# Tuning a nanobody against a Kingella DUF695 protein

The starting design was a 119-residue nanobody that sat with its CDR3 across the strands of its target, a DUF695 domain-containing protein from Kingella. CDR1, CDR2 and part of the framework met an acidic loop alongside.

Target sequence: MRQKYPFFYLSTQTRDIRISVEPDRSPLDYFALEDIVARLYENGEDFVVLGYIPSAKYAQNHHYIQTTLEDDGNPQSRYLLETRIWEQNGDFKHYRTFAEFRPLMAEFKRFAELKTPTDLTQWEDVTAEFAD

Starting nanobody: QVQLVESGGGLVQAGGTLKLSCAASGSIFRFDYMAWYRQAPGKQRELVASITSRGSTNYADSVKGRFTISKDNAENTLYLRMNSLKPEDTAVYYCKARDRRPGYYYNYWGQGTQVTVSS

Modelled complex:
């Protein structure tokens, strides 16, 4: 797909918000994102996805990062954290890890900066669970 | 679409045992989380027990030591074994499964099965 402008999107159970990639301004309301994630299953949202739609001029291998609670009935639950990365041949890899709130939010920030996830080689490759 | 169908509910005397089943219409290997919830009349739906894809389990305090959640991936079925039943366990019991999809998560719910515990 050829897009004229890249953008981020934020998708939750109830929302789907397009976020332009703007220079010199913070395109991501990080406080709002943290508030949603900190209160999953308490705020009417069950998950958060932060995705990236590249343009032809600014192609990247990032597709999305997504999270939900590992155990939605446990107030002490860790977060399930997943990311999808496109490969040069058009295939994808899908990785999974589990994280506490602060490390989780750090990974969302890295994604918003188009950086590779921290220690991705230690995440579990779960690509086969998403094969069509 | 995945469908979840609960069975095994019914009327039982206090102190009795029931085993609930939740049959899935597809493979449950891809679900990262399955759970039993219950809702008594006039109350909010509450978690009873959950099991993750890694086999980690969690229970509500009110059922710890009495209830056991388990799953059988070969039969695509989630179970809840309920021992030492009390009248307070009377509720409709619902099966929940969370399906991981590219770019979102999807929660499936069953239609529920009634459990009634008489004194």

The structures and every effect on binding described here came from computation, with nothing measured at the bench. Numbering runs sequentially along each chain rather than following an antibody scheme. Each mutant was made from, and compared with, the best design so far, called the incumbent.

## 1. N58D/Y105N

This pair of swaps ranked far worse than the starting design. In CDR2, Asn58 had rested against the target's Asn74. In CDR3, Tyr105 had lain against target residues Phe47, Gln66, Thr67, Thr68 and Leu80, hydrogen bonding to Gln66 and Glu82. The mutant could not be placed reliably. Losing the ring and adding negative charge near an acidic loop were both plausible causes.

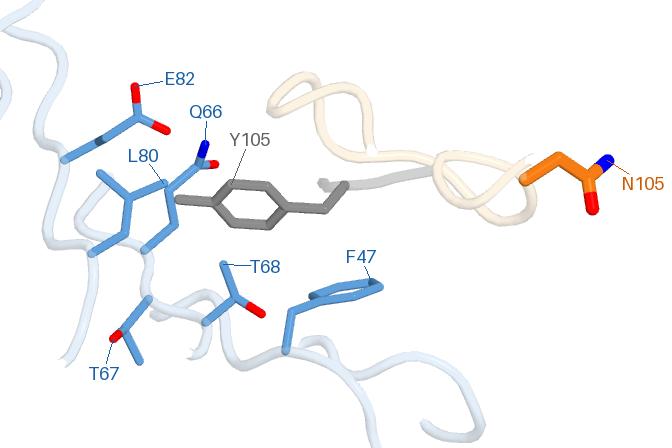
Y105N laid onto the earlier pose, with the old side chain gray, the new one orange, and target residues including Phe47, Gln66 and Glu82 blue. Only one of the repeated predictions is pictured each time, with dashes for its possible hydrogen bonds; the discussion ignores those that don't recur across predictions.

## 2. Y33E/G103S

With Y33E/G103S, the design ranked far worse. Tyr33 in CDR1 had hydrogen bonded to the target's Asp71 and Asp72, and the backbone of CDR3's Gly103 to target Tyr64 and Gln66. No dependable pose emerged. Glutamate may have repelled the aspartates, or serine may have strained CDR3, but the effects could not be separated.

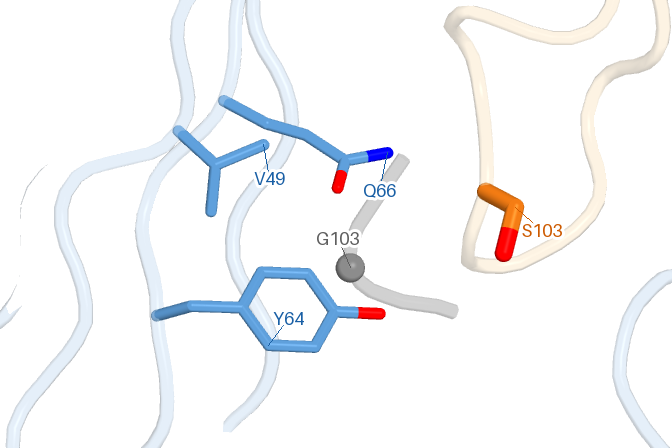
G103S laid onto the earlier pose, near target Val49, Tyr64 and Gln66.

## 3. Y105R

The Y105R mutant ranked far worse. It replaced the CDR3 ring lying against target Phe47 and Leu80 with a flexible, charged side chain, and its position on the target became uncertain. Although the target's Glu82 was nearby, this partly hydrophobic patch probably accommodated a charge poorly.

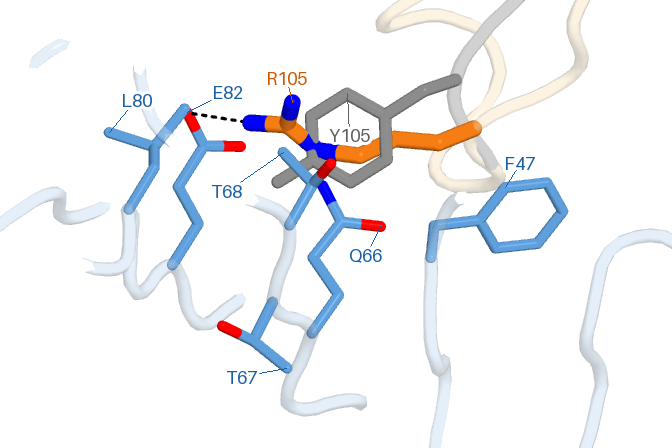
Y105R among target residues including Phe47, Leu80 and Glu82.

## 4. R98V

Making R98V in CDR3 gave a design that ranked far worse. Arg98 had hydrogen bonded to the target's Tyr41 and Thr68 and to the backbone of its Leu69 and Glu70. Valine has neither that reach nor any side-chain donors, which likely explained why no convincing complex was predicted.

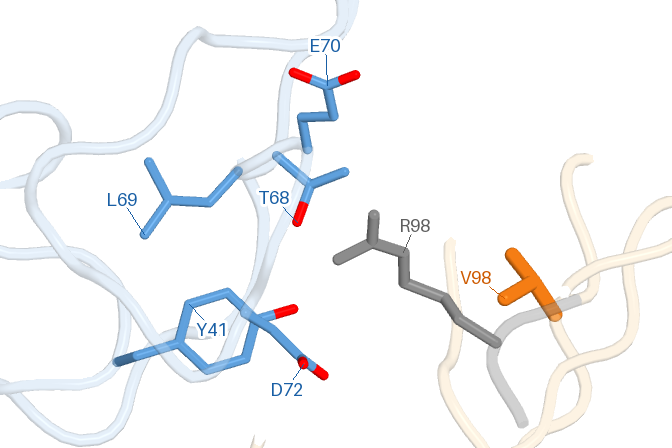
R98V beside target Tyr41, Thr68, Leu69 and Glu70.

## 5. Y105I

Y105I ranked about level with the starting design, which stayed the incumbent. Isoleucine still touched target Phe47, Gln66 and Thr68, but the tyrosine's hydrogen bonds disappeared. So did the bonds from the binder's Gly103 backbone and the one from its Arg98 to target Tyr41. Set beside Y105R, this suggested that hydrophobic bulk mattered more here than the hydroxyl.

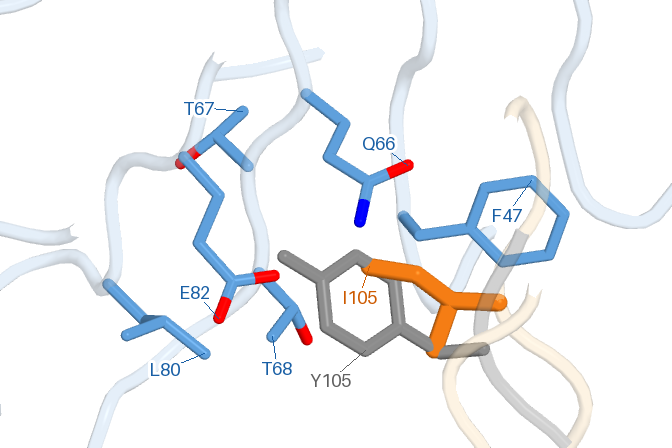
Y105I with target residues including Phe47, Gln66 and Thr68.

## 6. R101G

The CDR3 swap R101G ranked far better and became the incumbent. Arg101 had only grazed target Gln66 and Phe130, whereas Gly101 made a backbone hydrogen bond to Gln66. Binder Ser53 and Asn107 gained hydrogen bonds to target Arg96 and Tyr41, respectively, and binder Tyr105 settled against target Glu82, although binder Gly103 lost its bond to target Tyr64. Removing a long, charged side chain with little to do may have let the loop seat more comfortably.

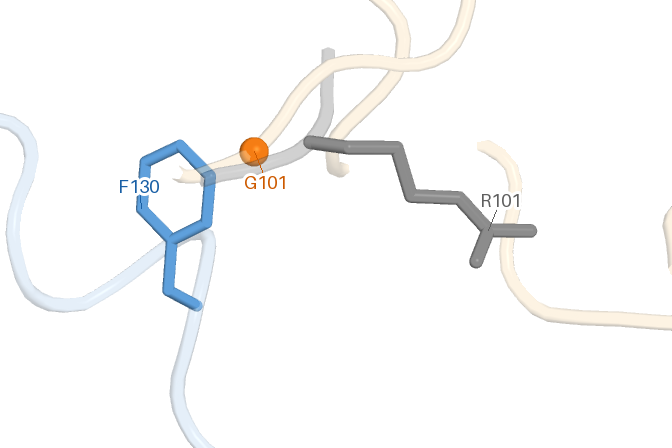
R101G next to target Phe130.

## 7. D32S

Added to the R101G incumbent, D32S ranked far worse. Asp32 in CDR1 had leaned on the target's Leu80, while serine found no lasting contact. Hydrogen bonds also vanished from binder Tyr37, Ser53 and Arg98 to target Asp72, Arg96 and Tyr41, respectively. Such scattered losses hinted that the aspartate helped organize the binding loops.

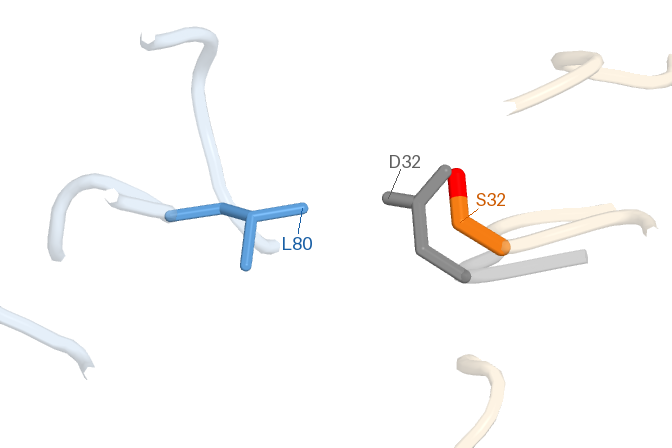
D32S beside target Leu80.

## 8. R30H/R98N

Together, R30H and R98N ranked far worse. Arg30 in CDR1 had lain along target Glu129 and Phe130, and Arg98 had reached from CDR3 to the target's backbone at Leu69 and Glu70. The mutant had no trustworthy placement. Asparagine was probably too short, consistent with R98V, though the histidine may have contributed.

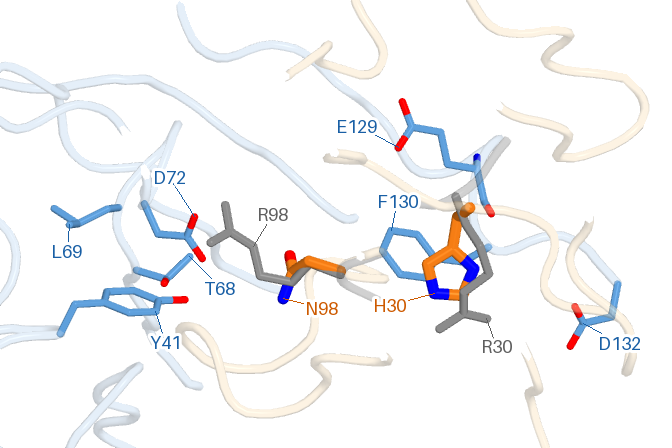
R30H/R98N laid onto the earlier pose, with target residues including Tyr41, Thr68, Glu129 and Phe130.

## 9. R100Y

The design carrying R100Y in CDR3 ranked far worse. Arg100 had formed salt bridges with the target's Glu82 and Glu129. Tyrosine still touched target Phe130 and hydrogen bonded to Glu129, but could pair with neither charge. Meanwhile, binder Arg54 switched its salt bridge from target Glu70 to Glu124. The positive charge at position 100 appeared valuable despite the like charge of target Arg96 nearby.

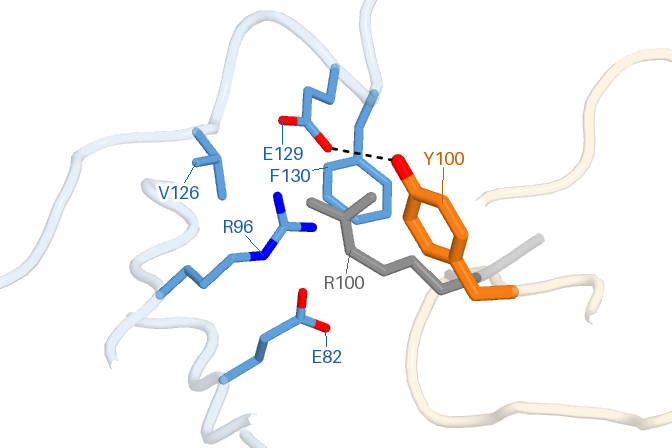
R100Y among target Glu82, Arg96, Glu129 and Phe130.

## 10. Y33D

On its own, Y33D ranked worse. The CDR1 tyrosine had rested on and hydrogen bonded to target Asp71 and Asp72, whereas aspartate held no stable contact. Other losses included the hydrogen bond from binder Ser50 to target Asp71. The likely problem was exchanging a contact surface for a negative charge facing an already acidic loop.

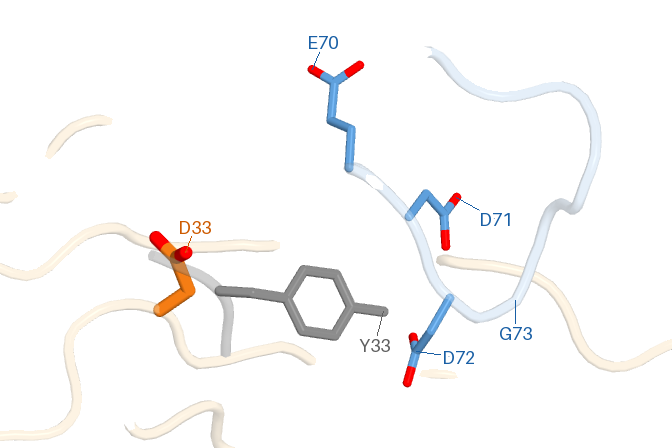
Y33D opposite target Glu70, Asp71, Asp72 and Gly73.

## 11. R100H/N107D

This double CDR3 mutant ranked far worse, and its pose was left unresolved. Histidine, shorter and mostly neutral, was unlikely to preserve the arginine's salt bridges. Binder Asn107 had hydrogen bonded to target Tyr41 and Asp46, so aspartate there would have put acid beside acid. Either swap could have been responsible.

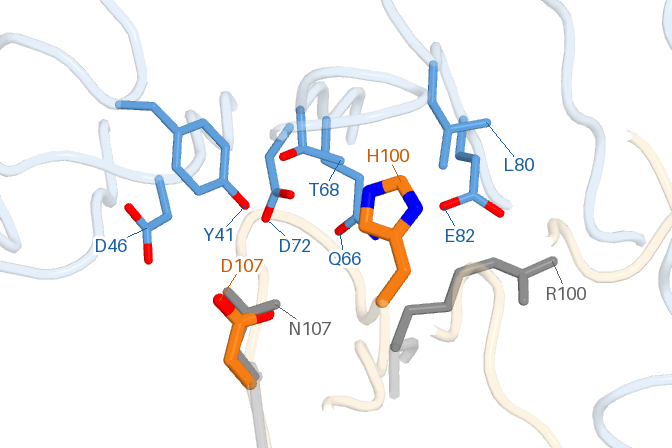
R100H/N107D laid onto the earlier pose, with target residues including Tyr41, Asp46 and Glu82.

## 12. F31L/D99E

The F31L/D99E mutant ranked better, and both swaps joined R101G in the incumbent. Neither position 31 in CDR1 nor 99 in CDR3 touched the target consistently, before or after. Elsewhere, binder Arg100 gained contact with target Leu80, and binder Gly103 recovered its bond to target Tyr64. Some contacts were lost, including that of binder Asp32 with Leu80. The loops may have shifted, but the contacts did not clearly explain the gain.

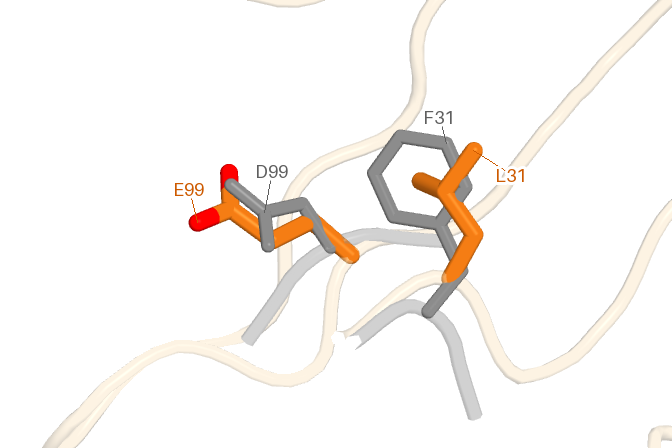
F31L/D99E, with no target residue close enough to be drawn.

## 13. F29L/Y33V

Combining F29L and Y33V in CDR1 produced a mutant that ranked better and took over as incumbent. Leu29 reached the target's Glu129, where phenylalanine had made no persistent contact. Val33 stayed against target Asp71 but gave up the tyrosine's hydrogen bonds, and binder Arg54 lost its salt bridge to target Glu70. Neither swap could be credited alone. Still, the tyrosine was dispensable in this setting, which supported charge as the trouble with Y33D.

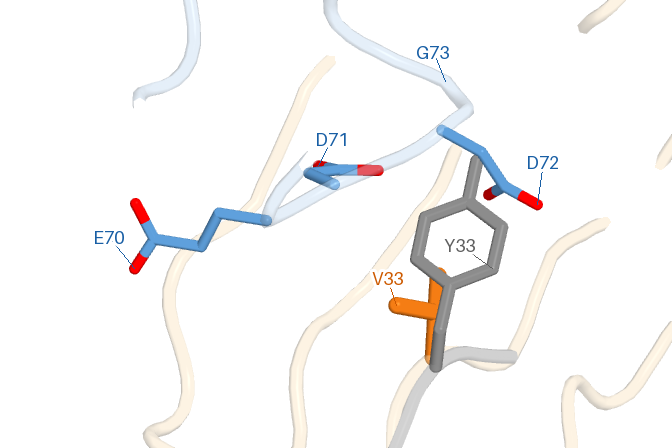
Y33V beside target Glu70, Asp71, Asp72 and Gly73.

## 14. R98E/R100N

After R98E/R100N, the design ranked far worse, with no credible bound arrangement. Glutamate reversed the charge of the CDR3 arginine that had donated hydrogen bonds to the target's backbone. Asparagine removed the charge paired with target Glu82 and Glu129. Both losses probably mattered, given the single swaps at these positions.

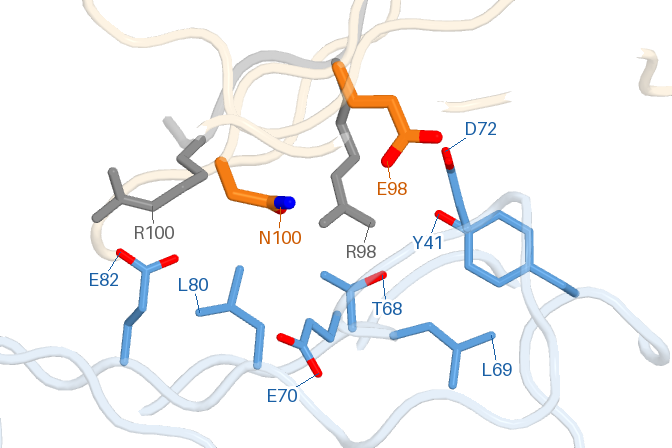
R98E/R100N laid onto the earlier pose, with target residues including Thr68, Glu70 and Glu82.

## 15. G101L

G101L left the ranking essentially unchanged and was not carried forward. Leucine kept the backbone hydrogen bond to target Gln66, while binder Arg100, Pro102 and Tyr104 gained contacts with target Phe130, Arg84 and Phe47, respectively. Since a bulky residue was tolerated, the benefit of R101G probably came from removing arginine more than from glycine's size or flexibility.

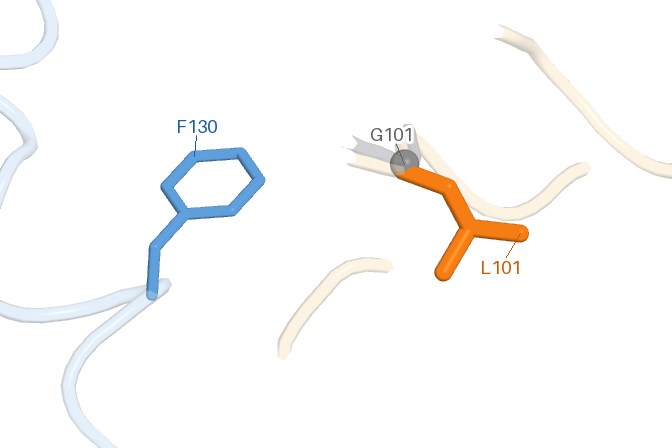
G101L next to target Phe130.

## The final design

The best design carried F29L/F31L/Y33V/D99E/R101G. It ranked far better than the start, and its interface was predicted with confidence.

Final sequence: QVQLVESGGGLVQAGGTLKLSCAASGSILRLDVMAWYRQAPGKQRELVASITSRGSTNYADSVKGRFTISKDNAENTLYLRMNSLKPEDTAVYYCKARERGPGYYYNYWGQGTQVTVSS

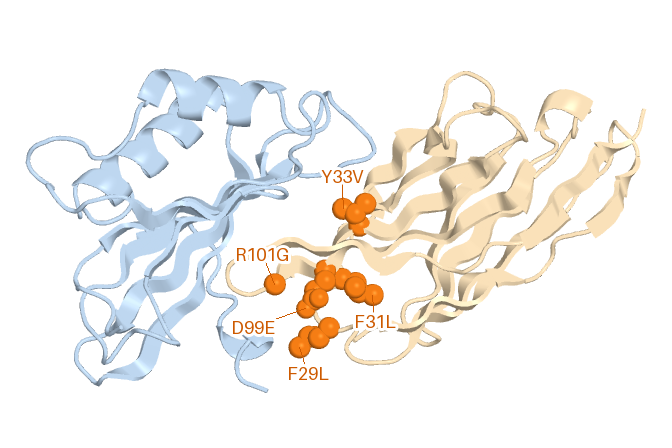
The final complex, with the target pale blue, the binder pale orange, and side chains that differ from the start as orange spheres.

## What this target wants

The predictions favored an interface built around CDR3. They preferred arginine at binder position 98, reaching target Thr68 and the adjoining backbone, and at 100, pairing with target Glu82 and Glu129. Binder position 105 suited tyrosine or isoleucine against target Phe47. Positions 101 and 103 bonded through their backbones, with glycine or leucine serving at 101 and glycine retained at 103.

In CDR1, the predictions favored keeping Asp32 and placing an uncharged residue, tyrosine or valine, at 33 against target Asp71. The binder's Leu29, Leu31, Val33 and Glu99 were supported only as members of pairs. The things to avoid were arginine at 101 or 105, an acid at 33, and any of the tested replacements for Arg98 or Arg100. Even on this acidic surface, positive charge appeared to help only where it had specific partners.